The starting design is a 117-residue nanobody set against a YCII-related domain-containing protein from Streptomyces. It lies along a target helix, touching it with all three complementarity-determining regions (CDRs) and part of its framework. Every structure and binding effect described here is computed, not measured.

Target sequence: MFLVHVPIRPRRPEAEIPDSAAELIALSCAGRDDFEHVSVHPHALPHPVIGFYVRAESLSEARAAALSLWRRASSNLVQLQGWEPLRAESPLFRPDLETGAP

Starting nanobody: QVQLQESGGGLVQPGGSLRLSCAASGSFVSELAMGWYRQAPGKQRELVAAISIGDRTSYADSVKGRFTISRDNAKNTVYLQMNSLKPEDTAVYYCTAYSLKRNRNYWGQGTQVTVSS

Structure prediction before any mutation:
């Protein structure tokens, strides 16, 4: 299992991350065999971060899966359509986001 | 362990209505995000409707205005009211839940809905 961070940026300055983002993303992605669960860091700077927990055989496959899961969630959830993904990256770039993980 | 039991599927004519029920045990529906998926023959499962713990709803474009998801905390049950049914709505419908406490998705066994003349 891999954790992949997907930083997201607003398409418009007024875009907001819904309070229910984690659970709605999890429901939207539940139909995919490679999805385990999701974390949302709405106050991460400079951009909010979505953490996708995915089953994959390699980091390269996990990064591609995370971006695919974001596309699935944002296509299903109008509340996420105001946001675009920047990249899929290792959580090691942001260890601060994982120290308070539930 | 959260368990989900669907009911209410069946055969209905185009333009008709059905109400699907999903009874939960092992957790309160007030603590779960709940949703309905469907899978037509030869197609992938698709999310049809979802309701968050805070009662925000979301629908697939193909069902907006026709389907309504709702929660009854007293009966520990989630419903999908399906109106103006079309043959394209024919599928197995699955109840699903996400538990924030357990970081897990749960699935029901599915109920068949068939819309045919």
């Amino acid at each position: 299992m891999f954790l992949v961070h997907v930083p997201i940026r607003p398409r418009r300055p007024e875009a907001e991350i819904p309070d229910s983002a984690a659970e709605l993303i999890a429901l939207s992605c539940a139909g995919r065999d490679d999805f385990e669960h999701v974390s949302v860091h709405p106050h991460a700077l400079p951009h909010p971060v979505i953490g996708f927990y995915v089953r994959a055989e390699s980091l390269s496959e996990a990064r591609a899966a995370a971006l695919s899961l974001w596309r699935r969630a944002s296509s299903n959830l109008v509340q996420l359509q105001g946001w675009e993904p920047l990249r899929a990256e290792s959580p090691l770039f942001r260890p601060d986001l994982e120290t308070g993980a539930p | 362990q959260v368990q989900l039991q669907e009911s209410g599927g069946g055969l209905v004519q185009p333009g008709g209505s059905l109400r699907l029920s999903c009874a939960a045990s092992g957790s309160f529906v007030s603590e779960l995000a709940m949703g309905w998926y469907r899978q037509a023959p030869g197609k992938q499962r698709e999310l049809v409707a979802a309701i968050s713990i805070g009662d925000r709803t979301s629908y697939a474009d193909s069902v907006k205005g026709r389907f309504t998801i709702s929660r009854d905390n007293a009966k520990n049950t989630v419903y999908l009211q399906m109106n103006s049914l079309k043959p394209e709505d024919t599928a197995v419908y699955y109840c699903t839940a996400y538990s924030l406490k357990r970081n897990r998705n749960y699935w029901g066994q599915g109920t068949q809905v068939t819309v045919s003349s």

Numbering is sequential along each chain, not by an antibody scheme. The binder's Ala33 and Tyr98 rest on the helix at target Glu23 and Leu27, while its Ser52 and Ile53 also meet Glu23. Framework Tyr37 hydrogen-bonds to the target backbone at the helix's end, and the binder's Asn105 and Trp107 lie against target Ala30 just beyond. On the flanks, binder Ser58 reaches target Asn76 and binder Asn103 touches target His37. Each trial mutates the best binder so far, called the parent.

## Trial 1: position 53

Ile53→Val is predicted to preserve binding. Like isoleucine, valine at this CDR2 position leans on target Glu23 and hydrogen-bonds to it through the backbone, so the extra carbon of isoleucine appears dispensable. The parent is unchanged.

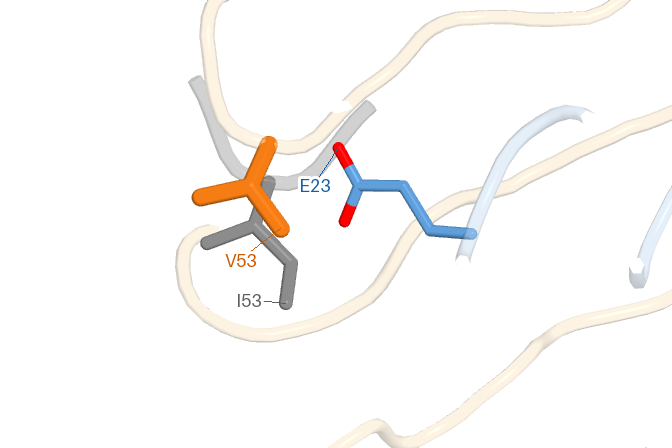
Ile53→Val beside target Glu23, with the old side chain gray, the new one orange and the target blue. The close-ups each come from a single predicted structure, whose polar contacts are dashed; the text follows the consensus of the predictions, so the two can differ.

## Trial 2: positions 100 and 105

With Leu100→Gln + Asn105→Asp, modelled binding drops sharply. In the parent's CDR3, Leu100 grazes target Glu23 and Asn105 lies against target Ala30. The variant has no reliable pose. A carboxylate beside alanine's methyl group could be costly, but the effects of the two mutations cannot be separated. Neither is kept.

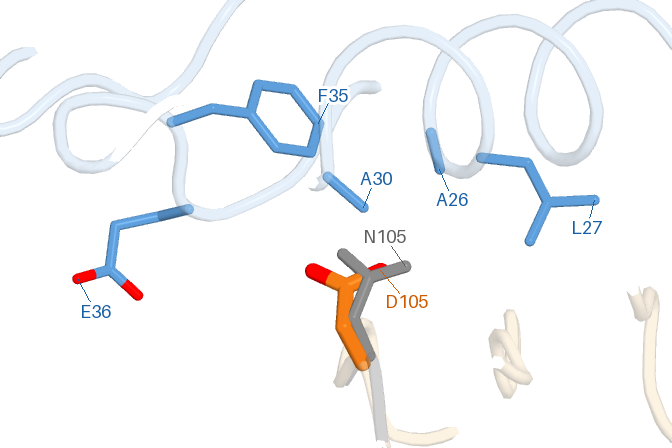
Asn105→Asp, laid onto the parent's pose, near target Ala26, Leu27, Ala30 and Phe35.

## Trial 3: positions 33 and 98

The Ala33→Pro + Tyr98→Phe variant may well bind far less tightly than the parent, by prediction. Ala33 in CDR1 and Tyr98 in CDR3 both contact target Glu23 and Leu27, and Tyr98 also covers target Ala26. Proline removes a backbone NH and phenylalanine a hydroxyl. Either loss might explain why no convincing complex forms, and both mutations are dropped.

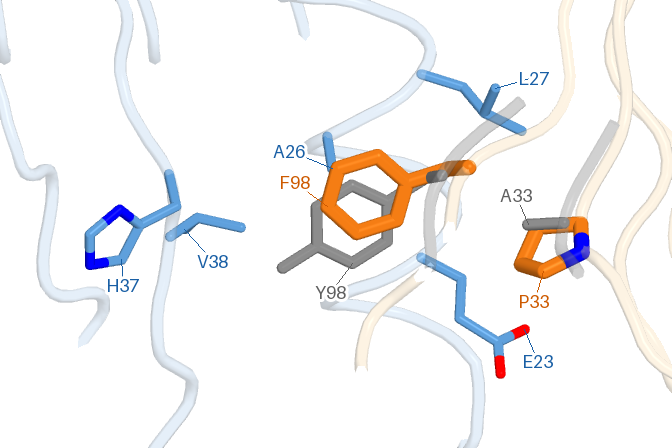
Ala33→Pro + Tyr98→Phe near target Glu23, Ala26 and Leu27.

## Trial 4: positions 58 and 97

Ser58→Pro + Ala97→Leu greatly weakens predicted binding. Ser58 in CDR2 hydrogen-bonds to the backbone of target Asn76, while Ala97 in CDR3 only brushes target Leu27. Proline cannot donate a hydrogen bond, and leucine may crowd the base of CDR3. With the variant's placement uncertain, these remain conjectures. The parent stays.

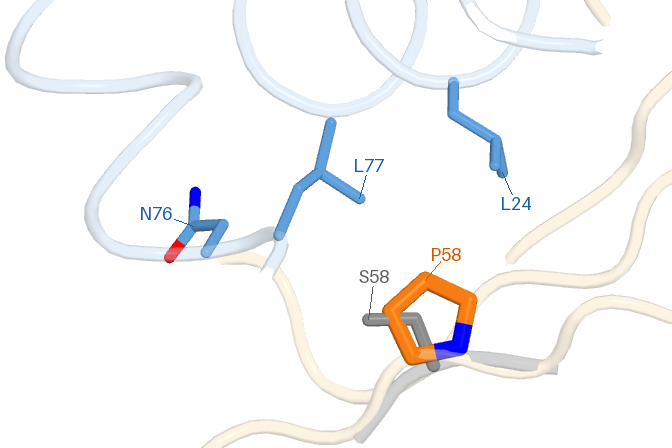
Ser58→Pro near target Leu24, Asn76 and Leu77.

## Trial 5: position 53

With Ile53→Arg, binding to the target rises in the model. Arginine retains the backbone hydrogen bond and the packing against target Glu23, and adds a salt bridge to it. Since valine made no difference, the gain probably comes from a positive charge that can reach the carboxylate. This variant becomes the parent.

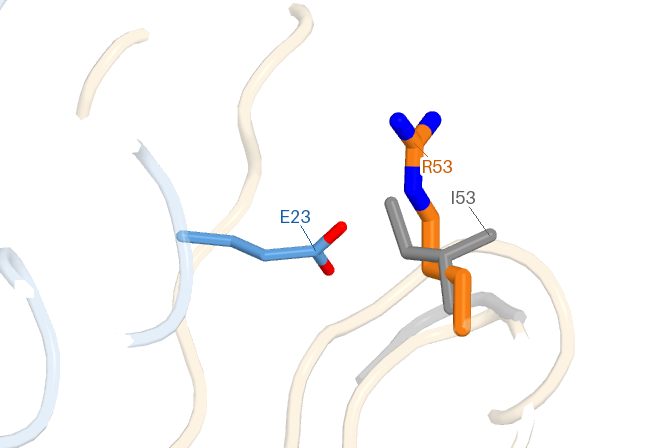
Ile53→Arg beside target Glu23.

## Trial 6: positions 33 and 56

The Ala33→Leu + Arg56→Gly variant is expected to bind far less tightly than the parent. Ala33 already touches target Glu23 and Leu27, so leucine may not fit. Arg56 in CDR2 merely skims target Ser20 and Gln79, although glycine could loosen its loop. No dependable pose emerges to distinguish these explanations, and the pair is discarded.

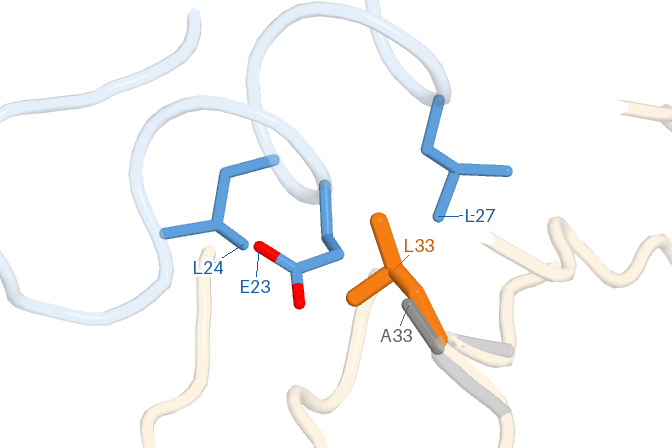
Ala33→Leu facing target Glu23, Leu24 and Leu27.

## Trial 7: position 52

Ser52→Lys severely weakens predicted binding. In the current parent, this small CDR2 residue sits against target Leu24, and with lysine the complex can no longer be placed with confidence. A long, charged side chain probably lacks room beside the leucine, even with the acidic target Glu23 nearby. Serine is retained.

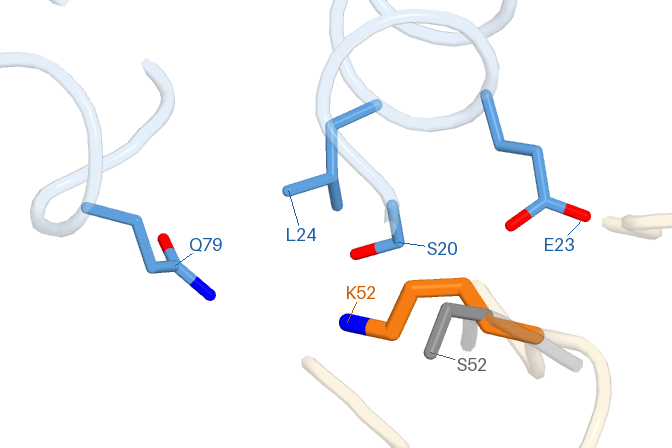
Ser52→Lys among target Ser20, Glu23, Leu24 and Gln79.

## Trial 8: position 98

On Tyr98→Trp, modelled binding drops. Tryptophan keeps tyrosine's contacts with target Glu23, Ala26 and Leu27 and extends to target His37, so the contacts alone do not explain the loss. The larger ring may fit less comfortably, or the hydroxyl may be missed. Tyrosine stays.

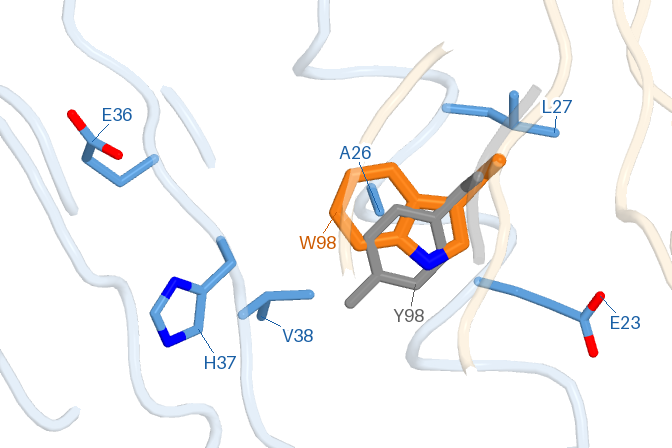
Tyr98→Trp against target Glu23, Ala26, Leu27 and His37.

## Trial 9: positions 53 and 100

The Arg53→Tyr + Leu100→Asp variant is likely to bind far less tightly, according to the prediction, and its pose is uncertain. Tyrosine cannot reproduce the salt bridge from Arg53 to target Glu23. Aspartate replaces a leucine that now grazes target Ala22, bringing negative charge near the same glutamate. The earlier isoleucine and valine designs lacked the bridge too, so its loss is probably only part of the cause. The parent stands.

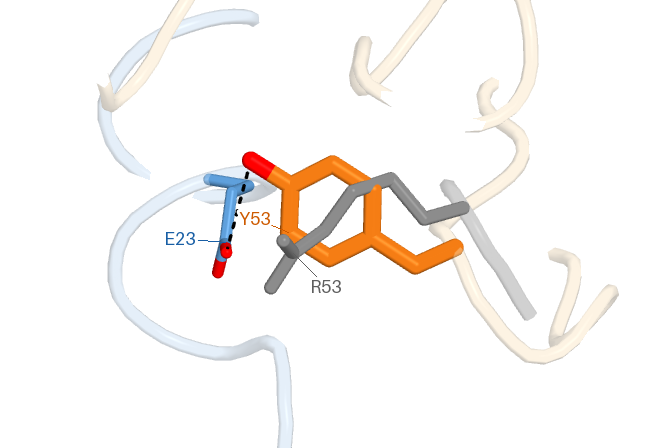
Arg53→Tyr beside target Glu23.

## Trial 10: positions 59, 96 and 98

Tyr59→Ser + Thr96→Tyr + Tyr98→Trp greatly weakens predicted binding and leaves no credible pose. In the parent, Tyr59 in CDR2 lightly touches target Asn76, and Thr96 in CDR3 lightly touches target Leu27. Trp98 was already unfavorable alone, and another large ring near Leu27 may compound the crowding, though the part played by Ser59 is unknown. None is carried forward.

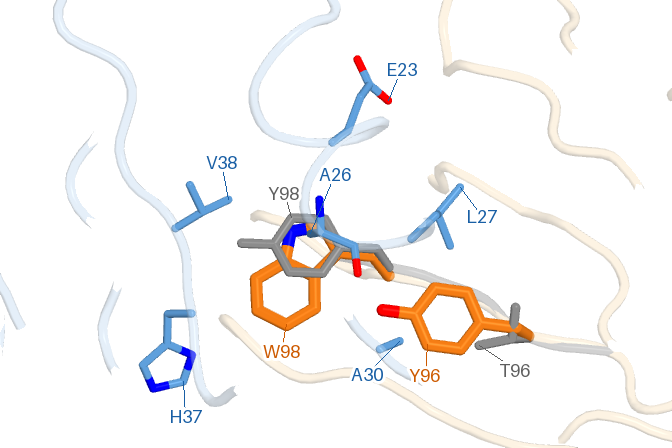
Thr96→Tyr + Tyr98→Trp, laid onto the parent's pose, near target Glu23, Ala26, Leu27 and Ala30.

## Trial 11: positions 33, 100 and 103

With Ala33→Tyr + Leu100→Ile + Asn103→Thr, modelled binding falls steeply and the pose becomes unreliable. The parent's Leu100 and Asn103 make only glancing contact with target Ala22 and His37, respectively. Ala33 sits directly against target Glu23 and Leu27, which makes a bulky tyrosine there the likeliest source of trouble. All three are set aside.

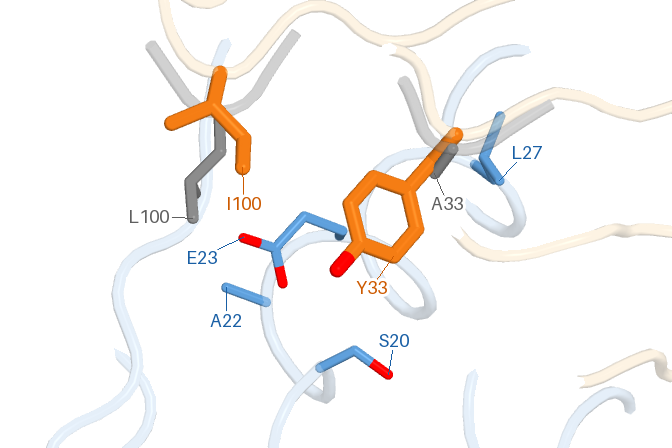
Ala33→Tyr + Leu100→Ile near target Ser20, Ala22, Glu23 and Leu27.

## Trial 12: position 100

Taken alone, Leu100→Ile is predicted to bind about as tightly as the parent. The faint contact with target Ala22 disappears at no evident cost, suggesting that it contributes little and that this mutation did not by itself cause the previous loss. The parent keeps leucine.

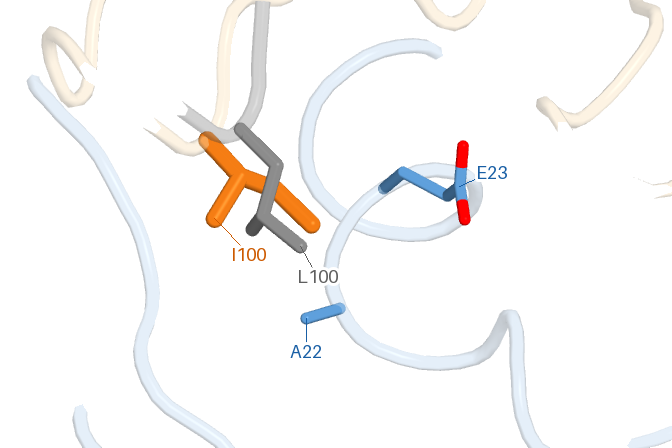
Leu100→Ile near target Ala22 and Glu23.

## Trial 13: position 50

Ala50→Gly preserves predicted binding. Either residue at this CDR2 position only skims target Leu24 and Leu27. Elsewhere, binder Arg56 settles against target Ser20, while Ser58 loses its hydrogen bond to target Asn76 and Tyr98 slips off target Leu27. These shifts may roughly cancel, and alanine remains.

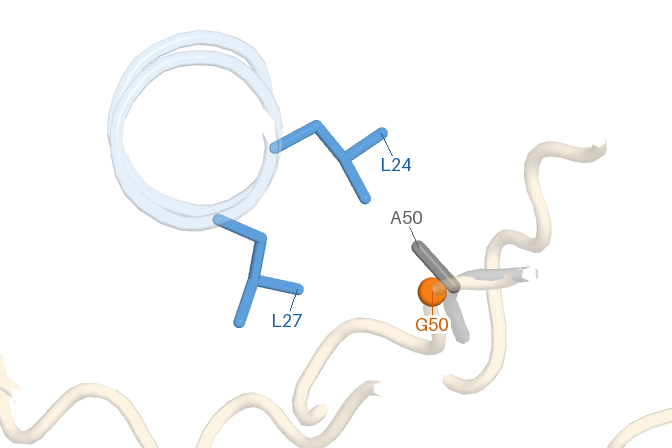
Ala50→Gly facing target Leu24 and Leu27.

## Trial 14: position 59

With Tyr59→Ile, binding holds steady in the model. Tyrosine's marginal contact with target Asn76 is lost, and isoleucine finds no lasting partner. The ring therefore seems unimportant to recognition. The parent is unchanged.

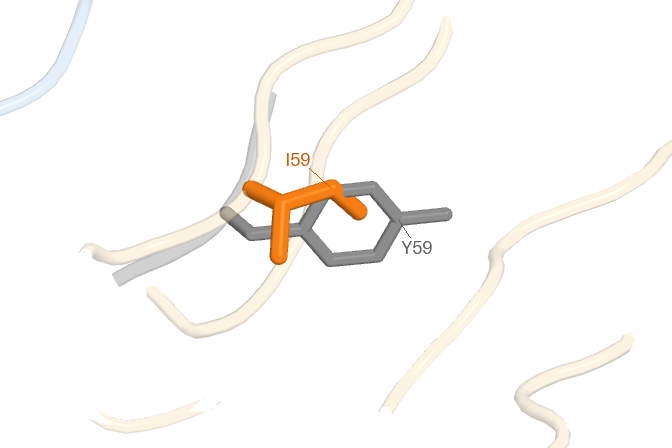
Tyr59→Ile, with no target residue close enough to be drawn.

## Trial 15: positions 56 and 105

The Arg56→Asp + Asn105→Phe variant may well bind far more tightly than the parent, by prediction. Where Arg56 only skimmed target Ser20 and Gln79, aspartate hydrogen-bonds to Ser20. Where Asn105 touched only target Ala30, phenylalanine spreads across target Ala26, Ala30 and Phe35. Binder Tyr37 also shifts its packing from target Gly31 to Ala30, bonding to that residue's backbone, and the backbone of binder Thr57 gains a hydrogen bond to target Gln79.

A short acceptor suits a serine hydroxyl, and an aromatic ring suits a nonpolar patch, which would also fit the poor showing of the variant carrying Asp105. Neither mutation can be credited alone. Both enter the new parent.

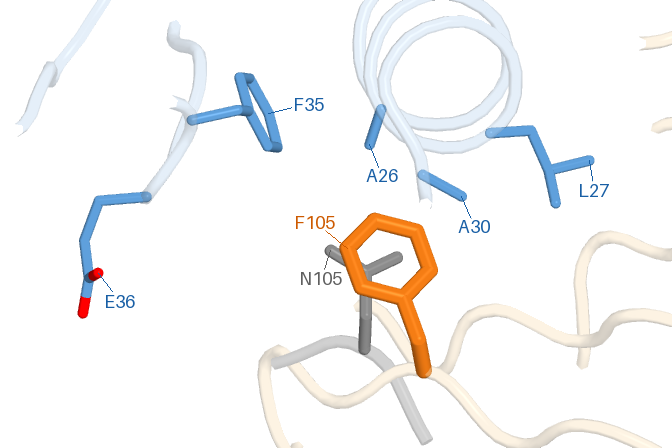
Asn105→Phe near target Ala26, Leu27, Ala30 and Phe35.

## Trial 16: positions 34, 101 and 102

Met34→Val + Lys101→Arg + Arg102→Leu strengthens predicted binding. Position 34 in CDR1 just brushes target Leu27 before and after, and the two CDR3 positions have no steady target contact in either design. Binder Asn103 gains a hydrogen bond to the backbone of target Glu36. Meanwhile, Ala33 and Tyr98 lose touch with target Leu27, and Tyr37 gives up its bond to target Ala30. These contacts do not clearly explain the gain, which may reflect a change in loop shape. All three mutations are carried forward.

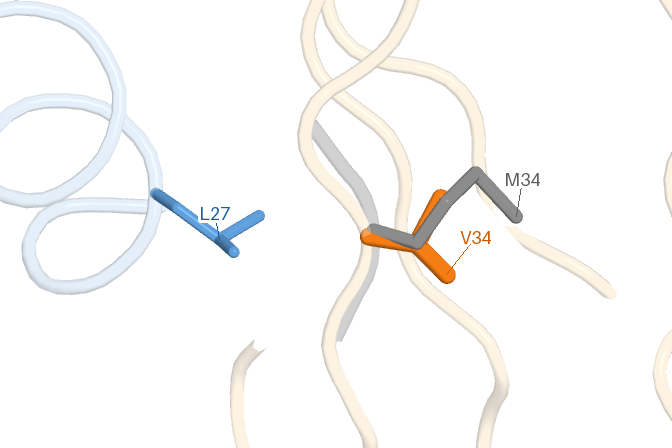
Met34→Val near target Leu27.

## Trial 17: position 58

With Ser58→Asp, modelled binding drops sharply. The parent's serine hydrogen-bonds to the backbone of target Asn76 and Val78 and rests on target Leu77. Aspartate stays against Leu77, packs with Val78 and keeps the bond there, but loses the bond to Asn76. Among other shifts, binder Ser52 trades contact with target Leu24 for a bond to target Ser20.

A carboxylate cannot donate to a backbone carbonyl as a hydroxyl can. Since Ala50→Gly lost the Asn76 bond without evident harm, burying a charge among nonpolar residues may be the greater cost. Serine stays.

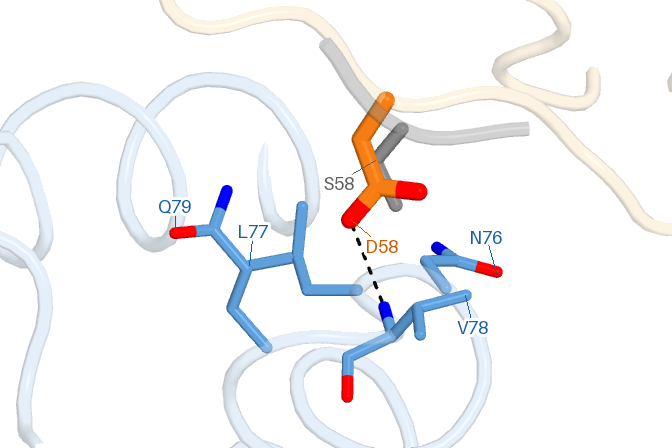
Ser58→Asp beside target Asn76, Leu77, Val78 and Gln79.

## Trial 18: position 103

On its own, Asn103→Thr is expected to bind about as tightly as the parent. Threonine still lies against target His37 but loses asparagine's hydrogen bonds to that residue and to the backbone of target Glu36. Binder Ala33 and Tyr98 regain contact with target Leu27 as Thr96 loses it. The hydrogen bonds at this edge appear dispensable, or are offset by the repacking. Asparagine is retained.

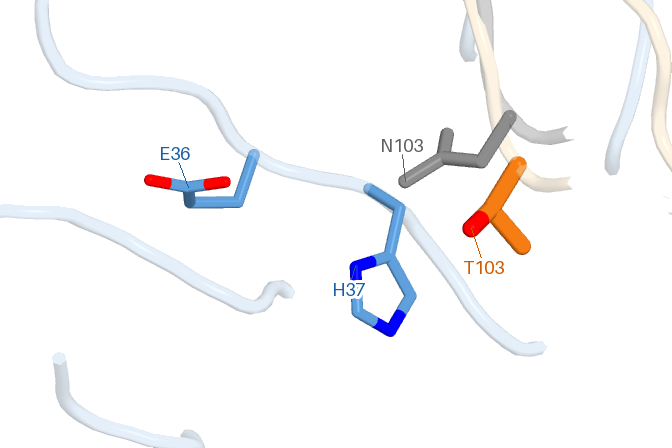
Asn103→Thr beside target Glu36 and His37.

## The resulting design and what the target wants

The best design comes from trial 16 and carries Met34→Val + Ile53→Arg + Arg56→Asp + Lys101→Arg + Arg102→Leu + Asn105→Phe. It is predicted to bind far better than the start, with a confidently modelled interface.

Final nanobody: QVQLQESGGGLVQPGGSLRLSCAASGSFVSELAVGWYRQAPGKQRELVAAISRGDDTSYADSVKGRFTISRDNAKNTVYLQMNSLKPEDTAVYYCTAYSLRLNRFYWGQGTQVTVSS

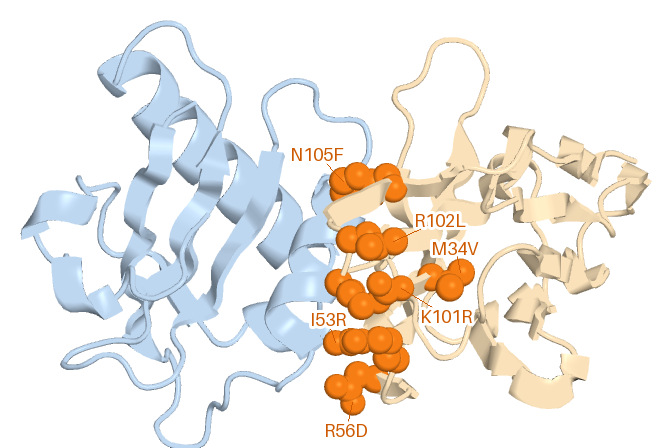
The final complex, with the target pale blue, the binder pale orange and the side chains that differ from the start as orange spheres.

The predictions favor a binder that matches the changing chemistry along the target helix. Arginine at 53 pairs with target Glu23, the only gain traced to a single mutation. Aspartate at 56 bonds to target Ser20 and phenylalanine at 105 covers target Ala26, Ala30 and Phe35, a combination favored as a pair. Tyrosine at 98 lies across the helix, while framework Tyr37, Leu47 and Trp107, never varied, hold its far end. Val34, Arg101 and Leu102 help as a group for unclear reasons.

The predictions also favor small, uncharged residues where the surfaces meet closely: serine at 52 against target Leu24, serine at 58 against the target backbone at Asn76 and Val78, and probably alanine at 33. Positions 50, 59, 100 and 103 each tolerate a modest substitution without gain. The changes to avoid are lysine at 52, aspartate at 58 and tryptophan at 98. Proline at 33 or 58, bulk at 33, 96 or 97, polar residues at 100 and aspartate at 105 are also suspect, though they were seen only in combinations.